A tyrosine marks the end of an exposed β-strand on the target, a thioesterase domain-containing protein from Bacillales. A 69-residue minibinder pairs its third strand with this one and lays a helix alongside. All structures and binding outcomes here come from computation rather than measurement.

Target sequence: MKKTTFIQPDPKAWLDTFHFEIPIKIRYCETDMLGHVNNVSYFMYFEQGRIEYFENLGLTEDLFSDKKVSVVADLECQYLAQLYLKDALKLHVRVAEIGRSSMDVQYAIVVDDALKAAGRGTIVLIDTESGKSTPIPDSARERISTFEGWM

Starting binder: SDFPYEIEIEPLDDGGYRVTIRFPADDPDDDFKEDRYIKMTLTADAFADFLGELEYDLEMDHRLFFFAQ

The two are predicted to dock like this:
Amino acid sequence: MKKTTFIQPDPKAWLDTFHFEIPIKIRYCETDMLGHVNNVSYFMYFEQGRIEYFENLGLTEDLFSDKKVSVVADLECQYLAQLYLKDALKLHVRVAEIGRSSMDVQYAIVVDDALKAAGRGTIVLIDTESGKSTPIPDSARERISTFEGWM
Amino acid sequence: SDFPYEIEIEPLDDGGYRVTIRFPADDPDDDFKEDRYIKMTLTADAFADFLGELEYDLEMDHRLFFFAQ
Repeated sequence: MKKTTFIQPDPKAWLDTFHFEIPIKIRYCETDMLGHVNNVSYFMYFEQGRIEYFENLGLTEDLFSDKKVSVVADLECQYLAQLYLKDALKLHVRVAEIGRSSMDVQYAIVVDDALKAAGRGTIVLIDTESGKSTPIPDSARERISTFEGWM
Repeated sequence: SDFPYEIEIEPLDDGGYRVTIRFPADDPDDDFKEDRYIKMTLTADAFADFLGELEYDLEMDHRLFFFAQ
């Protein structure tokens, strides 16, 4: 299997780069008749995690307002192990990189200290009036950089 | 569905699969003007689950995108 390059340099060291986590309660409607969490549900967990990440940093108005919205340009998930209804899931979220109008957001799903899934997605900030990408505000860039320990 | 999408499935050396789904930028309801992608790297067992869901999941235009909200 070709490993994704975003889990660097190895899963343990990569997991150590995360500083934000939330608990996720898996719901029955998120499982299939095989007892597994549906593949699509993993992306719903990612969405909840990134929203809470930005809320924790006080960035909701900067990224989700009448004037600016963040959109997902791509999503990626590597399904390493199954999730089951009774799993106590922890979702870790970090911003790995900030471009001019975009961010690389990364996700780790962990149960009992075992990595179950790894994901990433590109988030693009869009000006709602023009429909075009717009620069991430300096204040948001500074808060993320400080939280992630880049500065 | 009214929107074409392209599915690419690549077998991996360990028996797993890489699935890439491209949603073309021609959706008039989409504020994002470039193609969007969903990528999944699946074990053989997870791929079997995906195949069982394929027709249903792909008929829901935005189910594989977690709503750019």

That tyrosine is target Tyr79. Mutations are always in the binder, and each design is compared with the template, meaning the best design so far.

## Design 1: position 32

Q: Binder Phe32 reaches from a loop to target Val71, Ala73 and Val124. What does p.Phe32Leu do?

A: Predicted binding is about the same, so the template stays. Leucine loses Val124 but keeps Val71 and Ala73, apparently covering enough of this nonpolar patch.

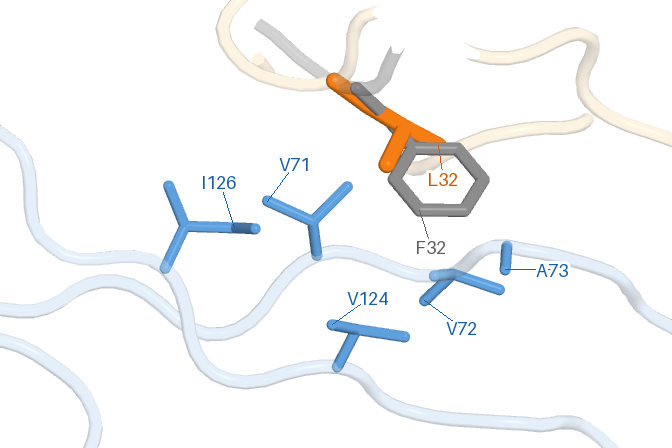
The p.Phe32Leu site, with the old side chain in gray, the new one in orange, and target residues including Val71, Ala73 and Val124 in blue. Dashes in these pictures mark polar contacts in a single prediction; the text goes by what most predictions agree on, which may be fewer bonds.

## Design 2: position 53

Q: Glu53 in the binder helix lies near target Asp32, and both are negative. How does p.Glu53Gln fare?

A: Computed binding holds level, and the mutation is not kept. Glutamine hydrogen-bonds to target Asp32 and the Asn39 backbone and touches Asn38. The contacts do not explain why this friendlier pairing brings no gain.

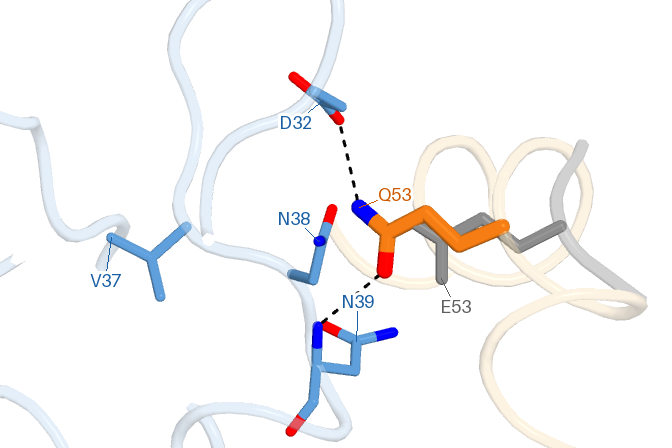
Mutation p.Glu53Gln beside target Asp32, Asn38 and Asn39.

## Design 3: position 49

Q: Binder Asp49, also in the helix, sits near target Asp32 and hydrogen-bonds to target His36 and Gln82. What follows from p.Asp49Phe?

A: The design is expected to bind about as well as the template, which stands. Phenylalanine meets target Leu34, and both the charge repulsion and the aspartate's hydrogen bonds disappear. These effects may cancel.

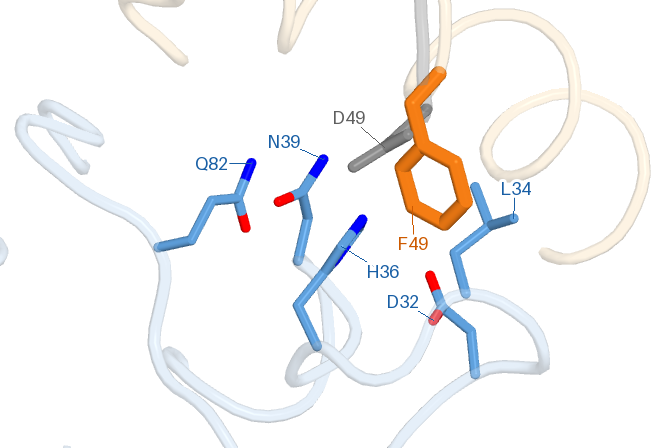
Mutation p.Asp49Phe with target Asp32, Leu34, His36 and Gln82.

## Design 4: position 49

Q: Binder Asp49 still faces target Asp32, His36 and Gln82. What about p.Asp49Tyr, whose ring carries a hydroxyl?

A: Predicted binding hardly moves, and aspartate stays. Tyrosine also rests against target Leu34 without restoring the hydrogen bonds, suggesting the same even trade.

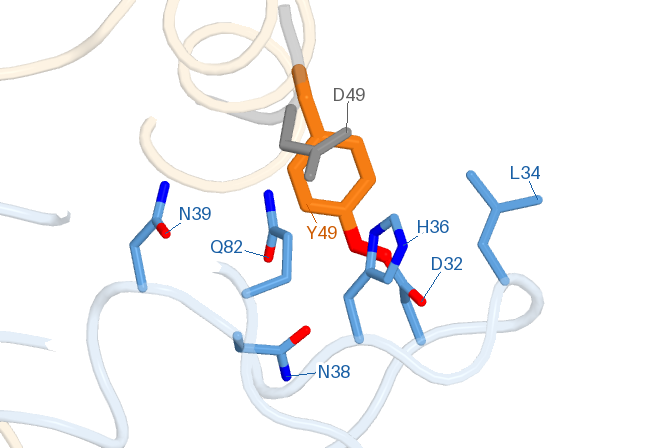
Mutation p.Asp49Tyr with target Asp32, Leu34, His36 and Gln82.

## Design 5: position 46

Q: Ala46, early in the binder helix, only grazes target Asn39 and Gln82. What is the effect of p.Ala46His?

A: It is predicted to boost binding greatly, and this design becomes the template. His46 lies against target Tyr79, Ala81 and Gln82 and hydrogen-bonds to the Ala81 backbone, while its own backbone bonds to target Asn39. A flat, polar ring probably suits this spot because it fills space that alanine left open while satisfying a nearby polar group.

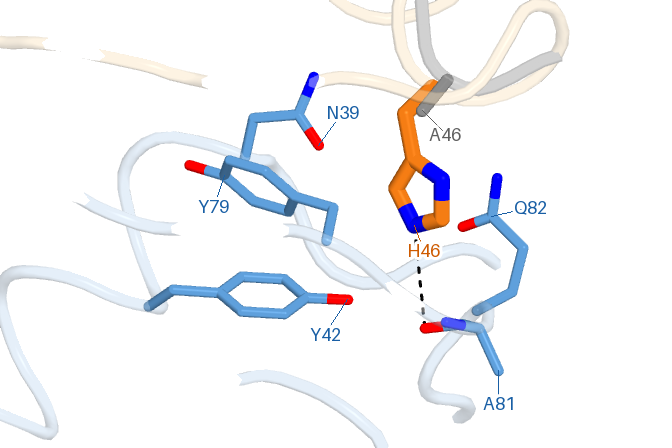
Mutation p.Ala46His among target Asn39, Tyr79, Ala81 and Gln82.

## Design 6: position 50

Q: One helical turn along, binder Phe50 brushes target Asn39. How does p.Phe50Tyr compare?

A: Computed binding goes down, so phenylalanine remains. Tyrosine makes fuller contact with Asn39, but binder Glu53 loses its hold on target Asn38 and Asn39, including a hydrogen bond. The added hydroxyl may crowd out this neighbor.

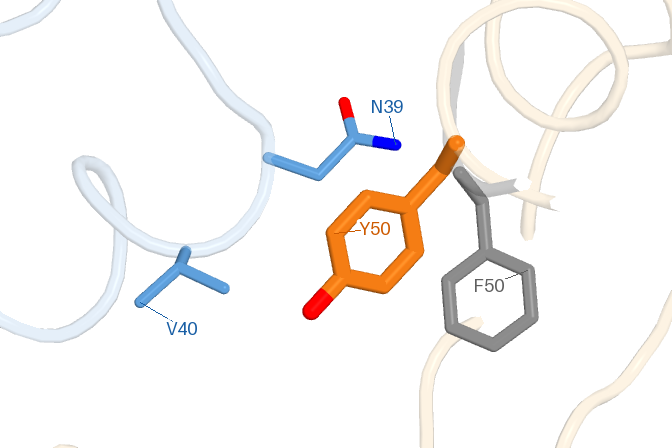
Mutation p.Phe50Tyr near target Asn39 and Val40.

## Design 7: position 32

Q: In the current template, binder Phe32 touches target Val71, Ala73 and Ile126. What does p.Phe32Tyr do?

A: Predicted binding is essentially unchanged, and the template stays. Tyrosine keeps the same partners. Together with the leucine result, this suggests that the patch accepts various sizeable, mostly nonpolar side chains.

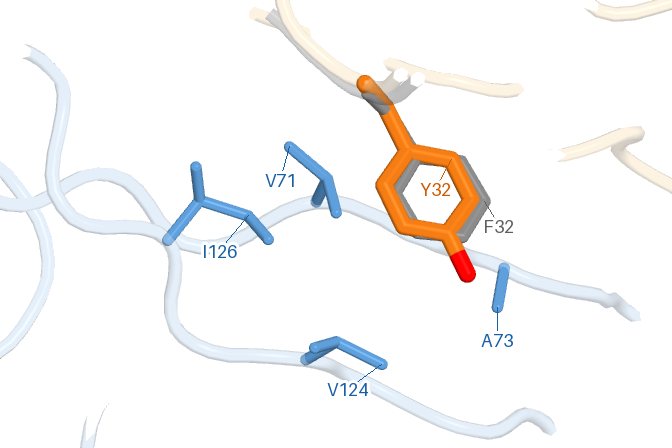
Mutation p.Phe32Tyr with target Val71, Ala73, Val124 and Ile126.

## Design 8: position 31

Q: Binder Asp31 sits in the same loop, against target Val69. What happens with p.Asp31Leu?

A: This design is expected to be a stronger binder and takes over as the template. Leucine contacts target Ile126 instead. In the binder helix, Tyr56 gains contact with target Val40, and Met60 with target Val40 and Met44. A hydrocarbon side chain likely suits the loop's nonpolar surroundings better than a charge, though the helix contacts may contribute too.

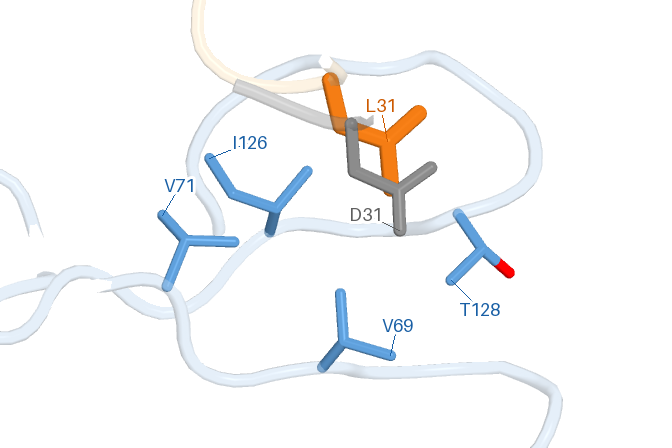
Mutation p.Asp31Leu beside target Val69, Val71, Ile126 and Thr128.

## Design 9: positions 53 and 68

Q: Binder Glu53, still near target Asp32, now touches target Asn38 and hydrogen-bonds to the Asn39 backbone. Ala68, in the binder's tail, has no lasting target contact. What do p.Glu53Asn and p.Ala68Gly do together?

A: Computed binding goes up, and both mutations enter the template. Asn53 only skims target Asn38, and Gly68 finds no regular partner, so new contacts do not explain the gain. Relief of repulsion might help, but glutamine also removed the charge, without benefit, in an earlier template. The shorter side chain or a more flexible tail could matter; neither mutation can be credited alone.

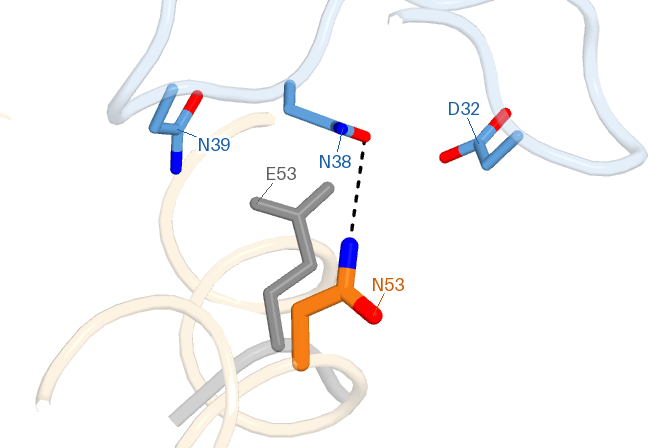
Mutation p.Glu53Asn near target Asp32, Asn38 and Asn39.

## Design 10: positions 12 and 65

Q: Leu12, in the binder's first strand, scarcely reaches target Lys2. Phe65, late in its helix, rests on target Val72 and Asp74. How do p.Leu12Tyr and p.Phe65Tyr fare as a pair?

A: Predicted binding is weaker, and neither is kept. Tyr12 settles against Lys2, while Tyr65 adds contact with target Leu75 and a hydrogen bond to its backbone. However, binder Tyr37 loses its backbone bond to target Ala73, and contacts with target Val124 and Met44 are lost too. A hydroxyl beside the paired strands may disturb them, though the two mutations' effects cannot be separated.

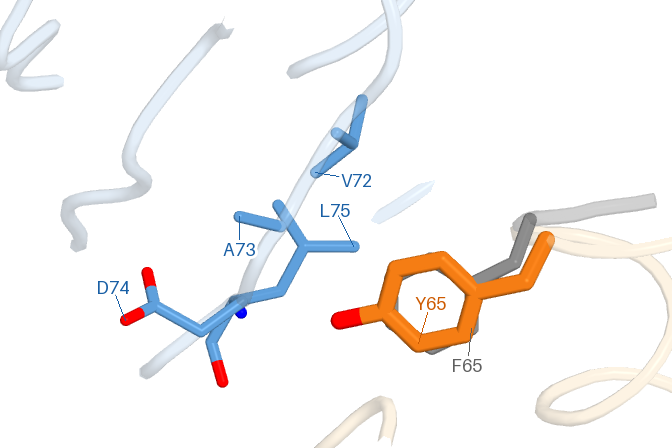
Mutation p.Phe65Tyr with target Val72, Ala73, Asp74 and Leu75.

## Design 11: position 39

Q: Lys39, in the binder's third strand, forms backbone hydrogen bonds with target Leu75 and Cys77 and lies against target Glu76. What is the effect of p.Lys39Ile?

A: Computed binding stays about level, so lysine remains. Isoleucine preserves those contacts, although binder Arg36 slips off target Ala73. The position seems to work through its backbone, with little need for a positive charge.

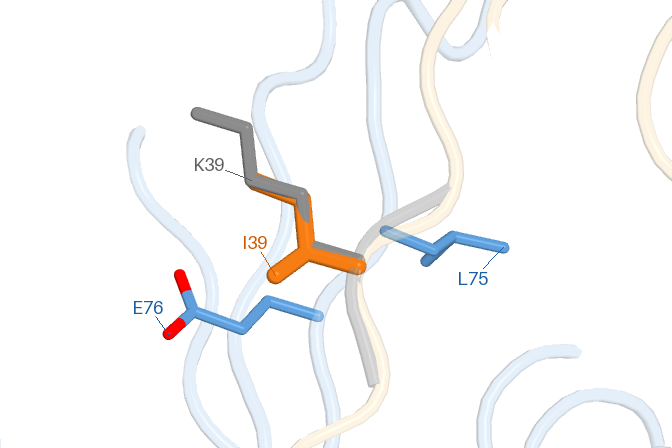
Mutation p.Lys39Ile beside target Leu75 and Glu76.

## Design 12: position 39

Q: Binder Lys39 again starts alongside target Leu75, Glu76 and Cys77. What does p.Lys39Met, with its long, unbranched side chain, do?

A: No real change in binding is predicted, and the template stands. Methionine mirrors isoleucine, keeping the local contacts while binder Arg36 leaves target Ala73. This supports the idea that backbone pairing matters most here.

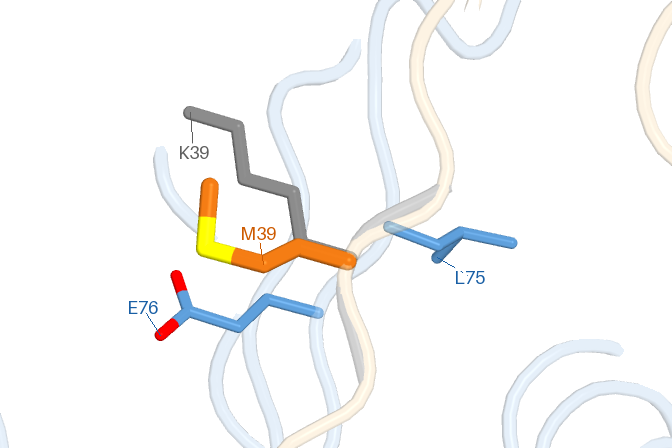
Mutation p.Lys39Met beside target Leu75 and Glu76.

## Design 13: positions 35 and 36

Q: Binder Asp35, in a loop, lightly touches target Ala73. Binder Arg36, opening the third strand, contacts Ala73 and hydrogen-bonds to the backbone of target Val72. What follows from p.Asp35Gly with p.Arg36Lys?

A: The pair is predicted to diminish binding and is dropped. Gly35 remains marginal, and Lys36 keeps Ala73 but loses the Val72 bond. Elsewhere, contacts form with target Lys132 and Asp74 while others with Val124 and Met44 break. Losing arginine's hydrogen bond, loosening the loop with glycine, or both could be responsible.

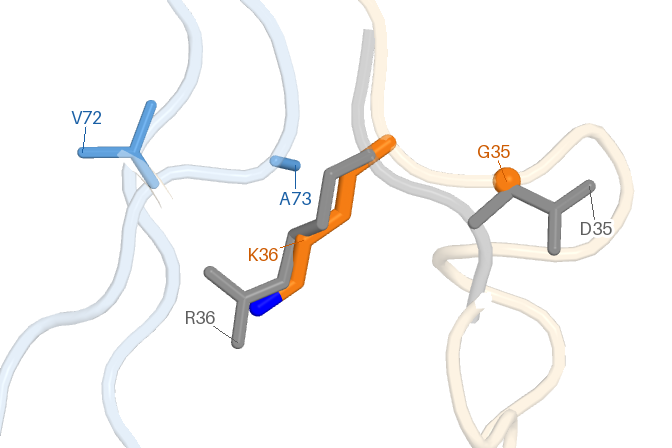
Mutations p.Arg36Lys and p.Asp35Gly near target Val72 and Ala73.

## Design 14: position 57

Q: Asp57, midway along the binder helix, makes only glancing contact with target Asn39 and Val40. How does p.Asp57Lys compare?

A: The design is expected to be a much weaker binder, so aspartate stays. Lysine presses against target Asn39, which loses its hydrogen bond to the backbone of binder His46. Binder Arg36 and Ile38 also lose contact with target Ala73 and Leu75, respectively. The longer, oppositely charged side chain may shift how the whole binder sits.

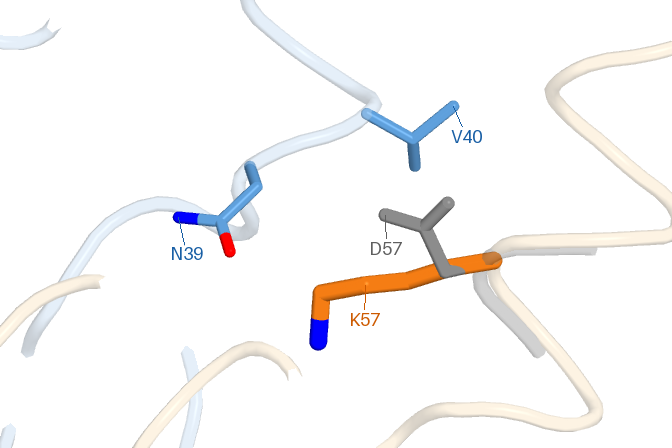
Mutation p.Asp57Lys with target Asn39 and Val40.

## Design 15: position 42

Q: Leu42, in the binder's third strand, leans on target Tyr79. What happens with p.Leu42Gly?

A: Computed binding goes down sharply, and leucine is retained. Glycine hardly reaches Tyr79. Nearby hydrogen bonds rearrange: binder Asp45 loses target Gln82, and binder His46 trades its backbone bond to target Asn39 for side-chain bonds to Asn39 and Gln82. Glycine probably leaves a gap beside the tyrosine and may also destabilize the strand.

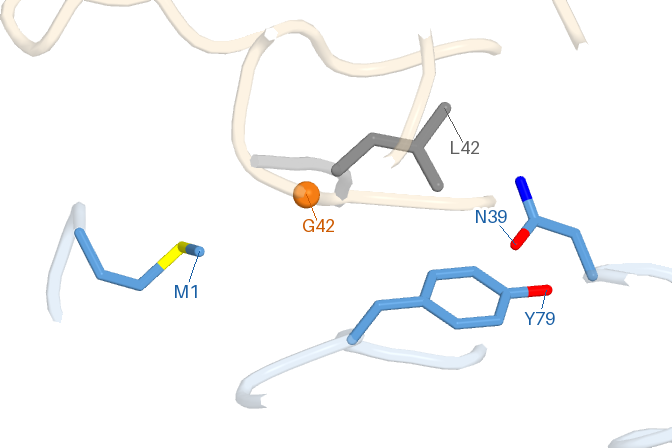
Mutation p.Leu42Gly with target Met1, Asn39 and Tyr79.

## Design 16: position 65

Q: Binder Phe65 lies against target Val72 and Asp74. What does p.Phe65Leu do?

A: Predicted binding is stronger, making this the new template. Leucine keeps both partners and takes over contact with target Leu75 from binder Leu64, which now meets target Glu47. The backbone of binder Gln69 gains hydrogen bonds to target Glu47 and Arg50. A smaller nonpolar side chain may let the end of the helix settle more snugly.

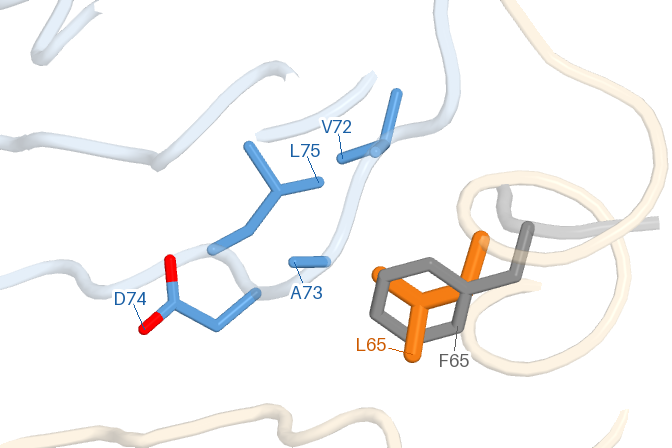
Mutation p.Phe65Leu beside target Val72, Asp74 and Leu75.

## Design 17: position 60

Q: Met60 in the binder helix touches target Val40 and Met44. What is the effect of p.Met60Val?

A: Binding is predicted to be much the same, so methionine stays. Valine reaches both partners, suggesting that a shorter nonpolar side chain is enough here.

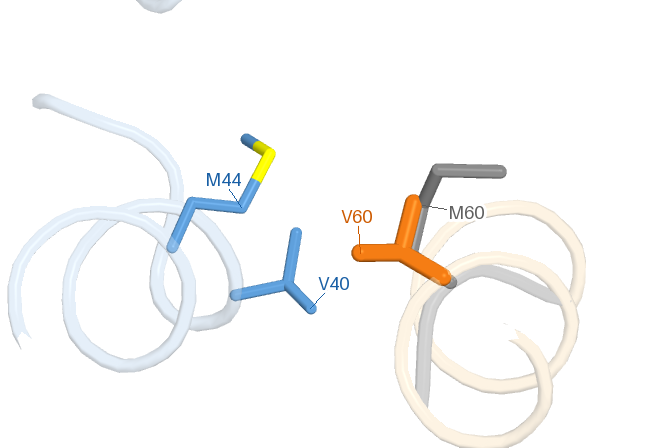
Mutation p.Met60Val against target Val40 and Met44.

## The best design and what the predictions favor

Design 16 is the best overall and is expected to be a far stronger binder than the start. It carries p.Asp31Leu, p.Ala46His, p.Glu53Asn, p.Phe65Leu and p.Ala68Gly.

Final binder: SDFPYEIEIEPLDDGGYRVTIRFPADDPDDLFKEDRYIKMTLTADHFADFLGNLEYDLEMDHRLLFFGQ

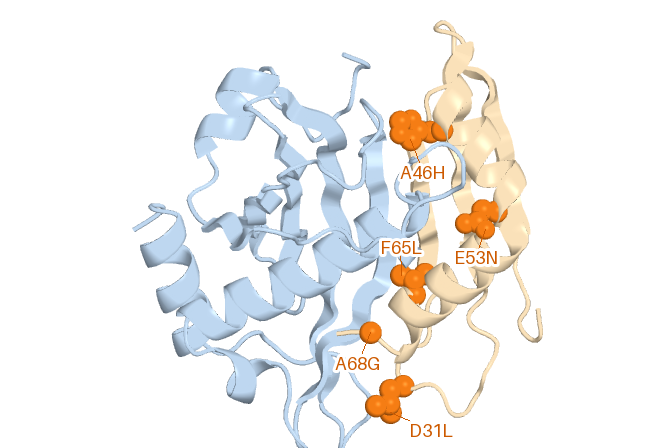
The whole final complex, with the target in pale blue, the binder in pale orange, and side chains that differ from the start as orange spheres.

The predictions favor a binder whose strand residues 37, 39 and 41 pair backbone to backbone with target Ala73 through Tyr79. Around that tyrosine, they favor leucine at binder position 42 and histidine at 46, which combines a flat surface with hydrogen bonding.

Leucine suits binder position 31, facing target Ile126, and position 65, facing target Val72 and Leu75. Binder Asn53 and Gly68 are favored as a pair, as is keeping Asp35 with Arg36. There is latitude elsewhere in the binder: 32 and 60 accept the largely nonpolar alternatives tried, 39 accepts isoleucine or methionine, and 49 accepts aspartate or an aromatic ring.

The predictions argue most strongly against glycine at binder position 42 and lysine at 57. They also disfavor tyrosine at 50, and tyrosines together at 12 and 65, where added local contacts come with the loss of existing hydrogen bonds.